Client: The target is a cupin from Burkholderiales: MDIEAFKRKLIADGYLEIVEKTIEPNHVIDLHSHPYDVRALVLAGSATIACSGEAPRVYQAGDILEVEAGREHTEHYGPDGYSFLVGRRHRG

The starting nanobody, numbered sequentially, is: QVQLQESGGGLVQAGGSLRLSCAVSGSISNMEFMDWYRQAPGKQRELVASLSSSGSTEYADSVKGRFTITRDNAKNTVYLQMNSLKPEDTAVYYCHAISLRGGTIYRVQHYWGQGTQVTVSS

A model of the two together, with the target as the first chain:
Amino acid sequence: MDIEAFKRKLIADGYLEIVEKTIEPNHVIDLHSHPYDVRALVLAGSATIACSGEAPRVYQAGDILEVEAGREHTEHYGPDGYSFLVGRRHRG
Amino acid sequence: QVQLQESGGGLVQAGGSLRLSCAVSGSISNMEFMDWYRQAPGKQRELVASLSSSGSTEYADSVKGRFTITRDNAKNTVYLQMNSLKPEDTAVYYCHAISLRGGTIYRVQHYWGQGTQVTVSS
């Protein structure tokens, strides 16, 4: 899925905030949650995302990550950093 | 405040051509997507053509090869060239735009025109 098609789908599904992010190599974000749904397209690098109650999953360029509002998770970013386009959908 | 104003609709015989225009009161270069939709009586509004900020186009299968979306940034205007028109193309045509506004976080904004009637007689 190219970036323009991904943006079109985000907008159609109600993801009305869009963020481009870059994360430094080997960065770790401890267990947390956010009050909005996240859908992200990985542009470069890798991350391991572990949602509570589930096995960790590795995401690489071209993968789509989804984390629902309130879902607790950890983030472990790979040695090449991480670049991604993130849509946020706020619950009304 | 961005406003969209369609023009160029009217009555045309089957096989004919029309060009719709959508004048944008703001800068068209700030739009991530510019689209044309149409709605026939009793039907849901459907996407007809889409033009992205990078110049990529998409068309509904029913109009592919007959309709062309273009833009003129200097005039802040988007066009829909409609050739080989069929009675099935009869509808109100709407201009639609999506902008991404902001610095760190882009907020999606939707803009709609009021529509222009296209009627294709057999």

Consultant: Every structure and binding outcome here is a computer prediction, not a measurement.

Client: The first trial puts glutamate in place of the binder's Phe33, which rests against the target's Arg8 and Ile11. What happens?

Consultant: The swap is expected to reduce affinity greatly, and no reliable binding mode emerges. A charge that might pair with Arg8 apparently cannot replace the ring's broad surface.

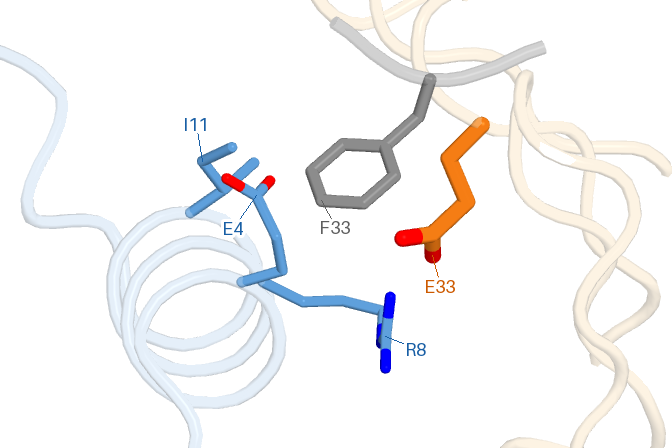
Glutamate in place of Phe33 near target Glu4, Arg8 and Ile11, with the old side chain gray, the new orange and target residues blue. These views use one predicted model apiece and draw its polar contacts as dashes; the text goes by what most predictions agree on, which may be fewer bonds.

Client: What about tryptophan in place of Phe33, tyrosine in place of Ser50 and serine in place of Thr104? Ser50 hydrogen-bonds to the target's Arg8, and Thr104 grazes its Ile18 and Val19.

Consultant: This is predicted to bind more weakly, with an uncertain placement. Two larger rings may crowd Arg8, though no single swap can be blamed.

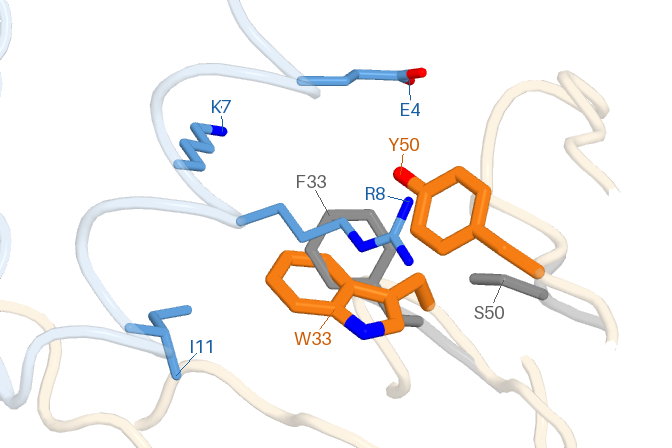
Tryptophan at 33 and tyrosine at 50, with target Glu4, Lys7, Arg8 and Ile11.

Client: And tryptophan in place of Leu100, which contacts the target's Ile18, again with serine in place of Thr104?

Consultant: The model scores it below the starting design and cannot place it confidently. Tryptophan may be too bulky, but Ser104 could also contribute.

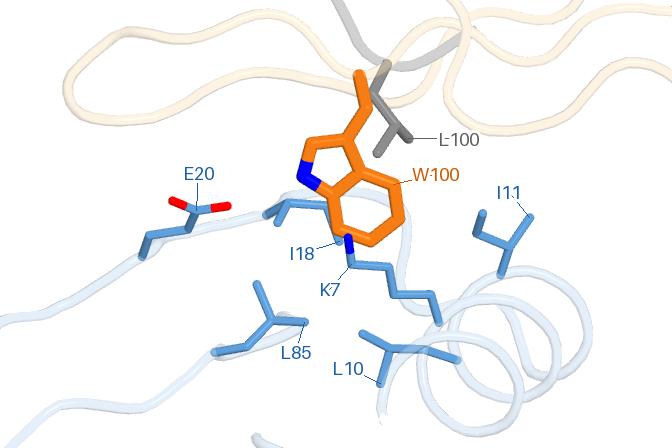
Tryptophan in place of Leu100, with target residues including Lys7, Ile11 and Ile18.

Client: Next come tyrosine in place of Glu32, threonine in place of Arg107 and isoleucine in place of Val108. Glu32 and Arg107 form salt bridges with the target's Lys7 and Glu17, respectively. Val108 touches its Ile11, Leu16 and Ile18, and bonds to Leu16 backbone to backbone.

Consultant: The modelled interface deteriorates sharply, leaving no dependable arrangement. Removing two salt bridges together is a plausible cause.

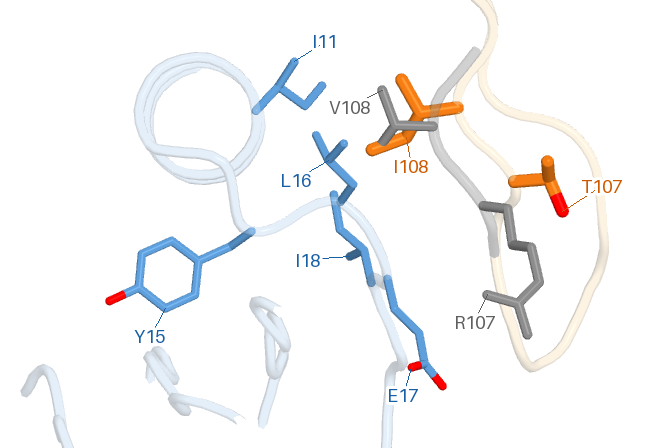
Threonine at 107 and isoleucine at 108, with target Ile11, Leu16, Glu17 and Ile18.

Client: How about alanine in place of Ser56, a CDR2 residue brushing the target's Glu4?

Consultant: Predicted affinity is essentially unchanged, so the starting design stays. Alanine brushes Glu4 too, suggesting the hydroxyl adds little.

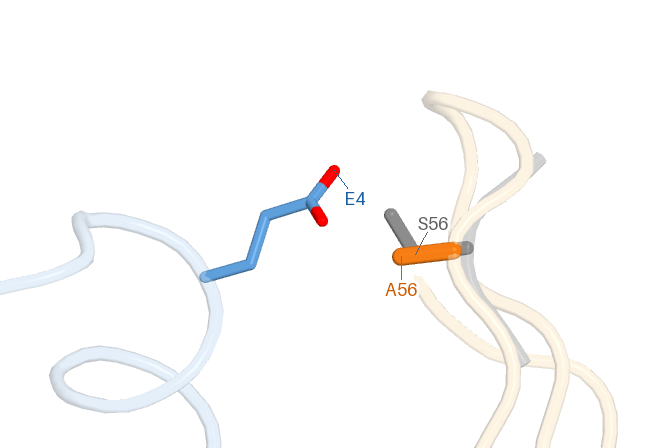
Alanine in place of Ser56, beside target Glu4.

Client: Suppose leucine goes in place of Phe33, against the target's Arg8 and Ile11?

Consultant: That is expected to hurt badly, and the complex becomes uncertain. Hydrophobicity alone seems insufficient; the flat ring probably fits this helix better.

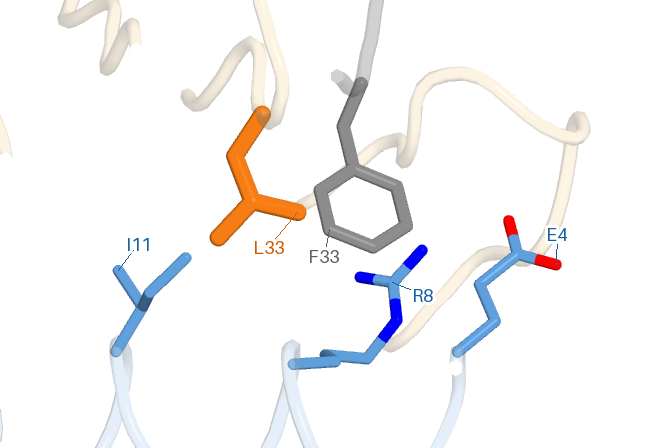
Leucine in place of Phe33, with target Glu4, Arg8 and Ile11.

Client: Now take valine in place of Ser50, tyrosine in place of Arg107 and proline in place of Val108. The old residues bond to the target's Arg8, Glu17 and Leu16, respectively.

Consultant: Together they are expected to enhance affinity, and this becomes the working design. Val50 lies against Arg8, Tyr107 against Glu17, and Pro108 against Ile11 and Leu16. Two hydrogen bonds and a salt bridge disappear, so close packing perhaps outweighs them. Proline may also stiffen CDR3, but the credit is shared.

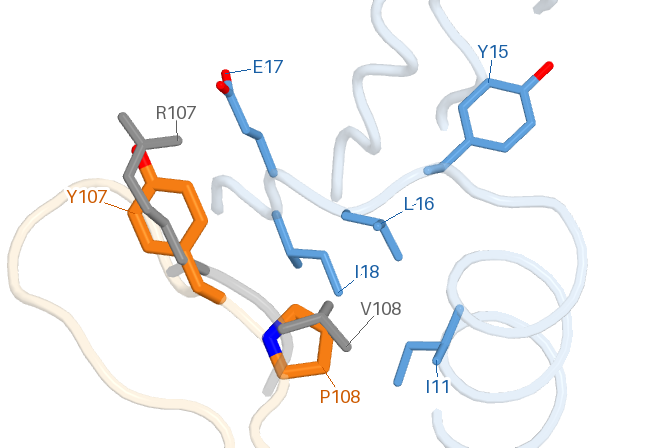
Tyrosine at 107 and proline at 108, with target Ile11, Leu16, Glu17 and Ile18.

Client: What of proline in place of Ile98, which now only skims the target's Arg8 and Ile11?

Consultant: Binding is predicted to be far weaker, with no trustworthy placement. Such light contacts don't explain that; proline may distort the base of CDR3.

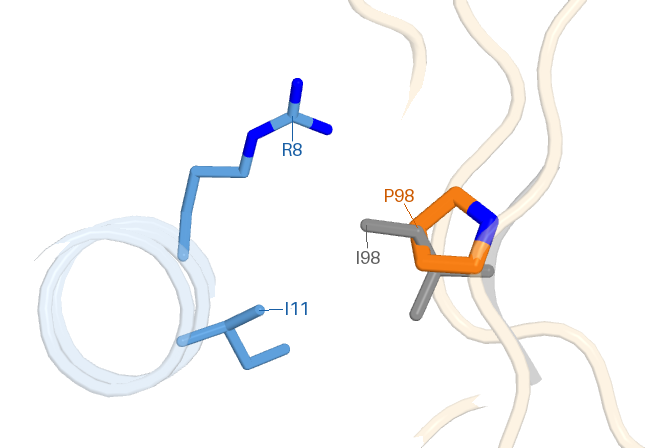
Proline in place of Ile98, overlaid on the earlier pose with target Arg8 and Ile11.

Client: And glutamate in place of Ile98, with lysine in place of His110, which lightly touches the target's Ile11?

Consultant: The pair scores far below the working design in the model, and its position is unresolved. Charges beside the nonpolar Ile11 may be costly, or the loop may depend on Ile98 for its shape.

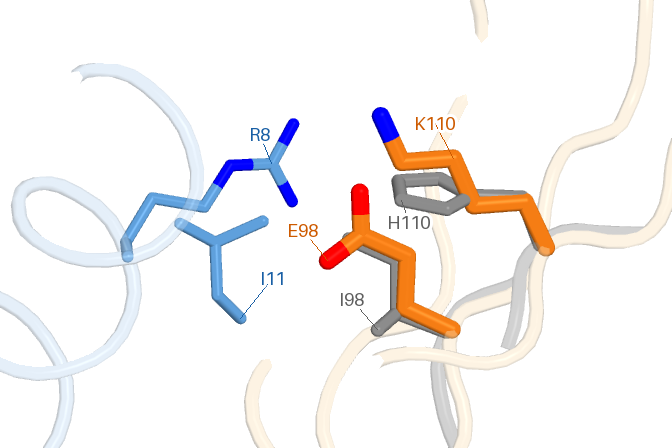
Glutamate at 98 and lysine at 110, overlaid on the earlier pose with target Arg8 and Ile11.

Client: Consider glutamine in place of Phe33, methionine in place of Thr104 and arginine in place of Ile105. Phe33 now meets the target's Glu4, Lys7 and Arg8, Thr104 grazes its Ile18 and Val19, and Ile105 covers its Glu17 and Val19.

Consultant: A large drop in affinity is expected, and no credible complex emerges. Losing the ring could suffice, given the single swaps at 33, so the other two are hard to judge.

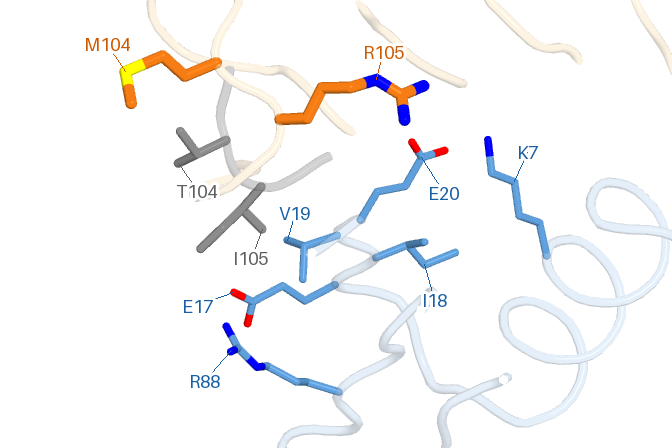
Methionine at 104 and arginine at 105, with target residues including Glu17, Ile18 and Val19.

Client: What about glycine in place of Ser54 and valine in place of Pro108? Ser54 touches and hydrogen-bonds to the target's Glu4, while Pro108 sits on its Ile11 and Leu16.

Consultant: The modelled interface deteriorates. Yet Val108 restores the backbone bond to Leu16, Gly54 bonds to Glu4 through its backbone, and the binder's Phe33 and Ser56 gain contacts with Ile11 and Glu4, respectively. Losing serine's hydroxyl or proline's rigidity may outweigh those gains.

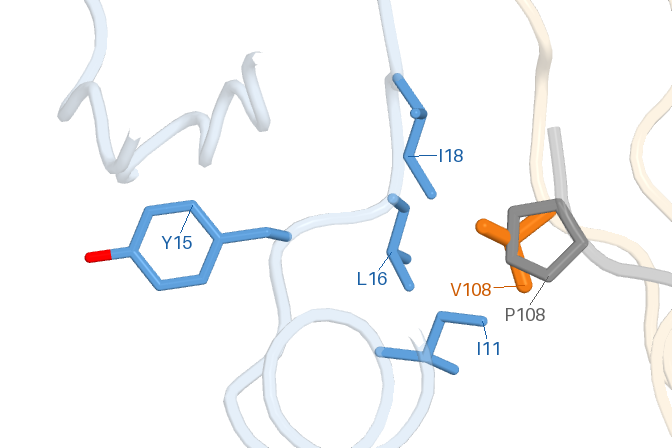
Valine in place of Pro108, with target Ile11, Tyr15, Leu16 and Ile18.

Client: And threonine in place of Ser56, currently just reaching the target's Asp2?

Consultant: It is expected neither to help nor to hurt, and is not kept. Threonine merely brushes the target's Glu4, consistent with a tolerant edge position.

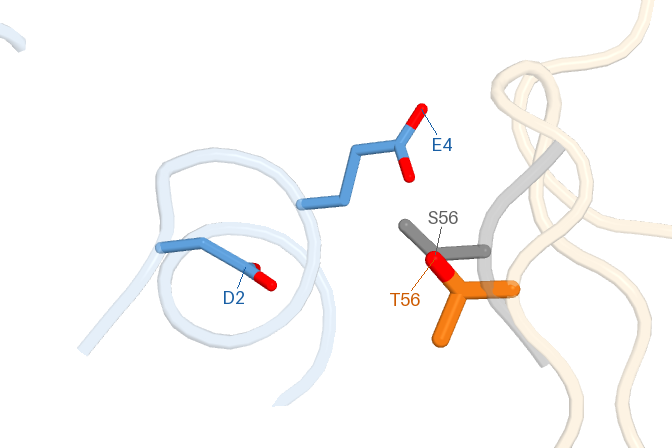
Threonine in place of Ser56, with target Asp2 and Glu4.

Client: Then there is lysine in place of Ser53, which has no steady partner, and phenylalanine in place of His110, at the fringe of the target's Ile11.

Consultant: This version is predicted to bind more tightly and becomes the working design. Lys53 hydrogen-bonds to the target's Glu4 through its backbone, and Phe110 settles against Ile11. Better nonpolar coverage and a positive charge near an acid could each contribute.

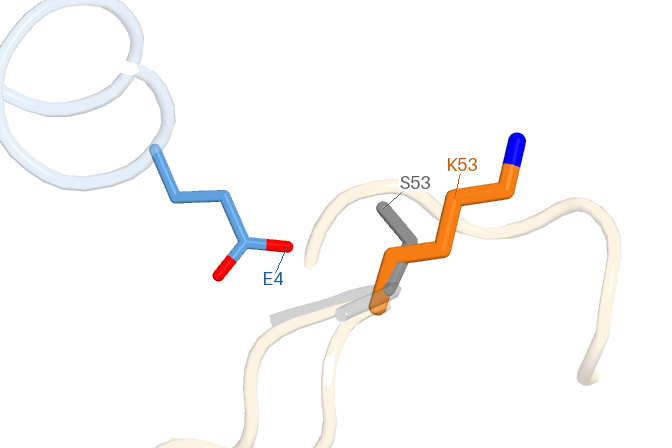
Lysine in place of Ser53, beside target Glu4.

Client: How do leucine in place of Ser52, asparagine in place of Tyr106 and leucine in place of Tyr107 fare? Ser52 hydrogen-bonds to the target's Glu4, Tyr106 pairs backbones with its Ile18, and Tyr107 lies on its Glu17.

Consultant: They are expected to hurt severely, and the docking is unclear. Leucine lacks serine's hydroxyl and asparagine offers little nonpolar surface, so both helix and strand contacts may suffer.

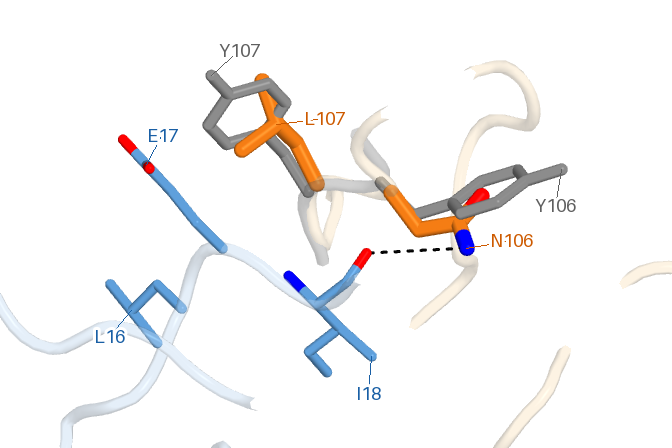
Asparagine at 106 and leucine at 107, with target Leu16, Glu17 and Ile18.

Client: What about arginine in place of Ser54, now doubly bonded to the target's Glu4, and alanine in place of Pro108, on its Ile11 and Leu16?

Consultant: The prediction scores below the working design. Arg54 touches Glu4 but keeps only the backbone bond. Ala108 regains the backbone bond to Leu16, while the binder's Ile98 and Phe110 add contacts with Ile11 and Leu16, respectively. Again, extra contacts don't ensure improvement, and the losses of Ser54 and Pro108 cannot be separated.

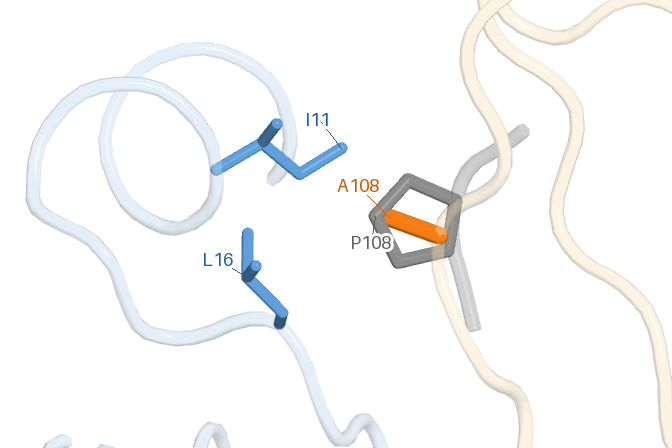
Alanine in place of Pro108, with target Ile11 and Leu16.

Client: And leucine in place of Tyr106, whose backbone bonds to the target's Ile18?

Consultant: The modelled interface improves, and the swap is kept. Leu106 preserves that bond and adds side-chain packing against Ile18, probably because its branched shape fits there better.

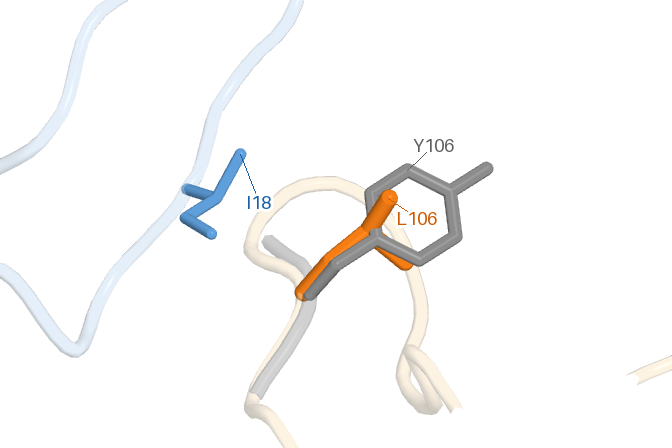
Leucine in place of Tyr106, beside target Ile18.

Client: Which design is best overall?

Consultant: That one, carrying Val50, Lys53, Leu106, Tyr107, Pro108 and Phe110. It is predicted to bind far more tightly than the start, with a confidently modelled interface: QVQLQESGGGLVQAGGSLRLSCAVSGSISNMEFMDWYRQAPGKQRELVAVLSKSGSTEYADSVKGRFTITRDNAKNTVYLQMNSLKPEDTAVYYCHAISLRGGTILYPQFYWGQGTQVTVSS

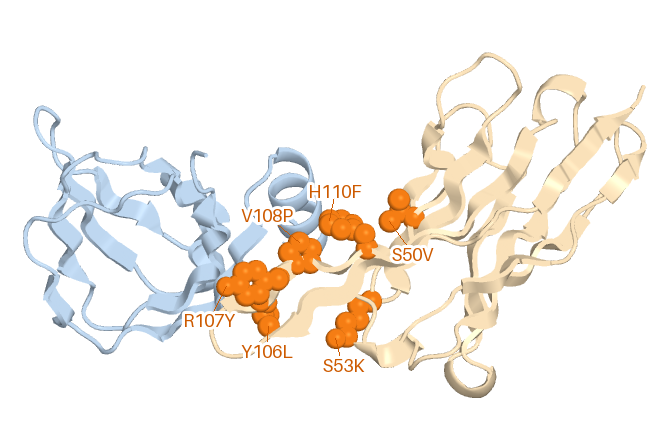
The final complex, target pale blue and binder pale orange, with changed side chains as orange spheres.

Client: So what does this target want from a binder?

Consultant: Along the target's helix, the predictions favor the binder's Phe33 and Val50 against Arg8, acidic Glu32 and Asp35 pairing with Lys7 and Arg8, and hydrogen bonds to Glu4 from Ser52, Lys53 and Ser54. Along the target's strand, they favor packing from CDR3: Ile105 on Val19, Leu106 on Ile18 with a backbone bond, Tyr107 on Glu17, and Pro108 on Leu16. Pro108 and Phe110 also cover the target's Ile11. Of the retained swaps, only Leu106 is supported on its own.

Binder position 56 tolerates small residues. The predictions argue against replacing Phe33 or putting proline at 98 and, less certainly because those swaps come in groups, against tryptophan at 100, charges at 98 and 110, or giving up Ser52, Ser54 or Pro108.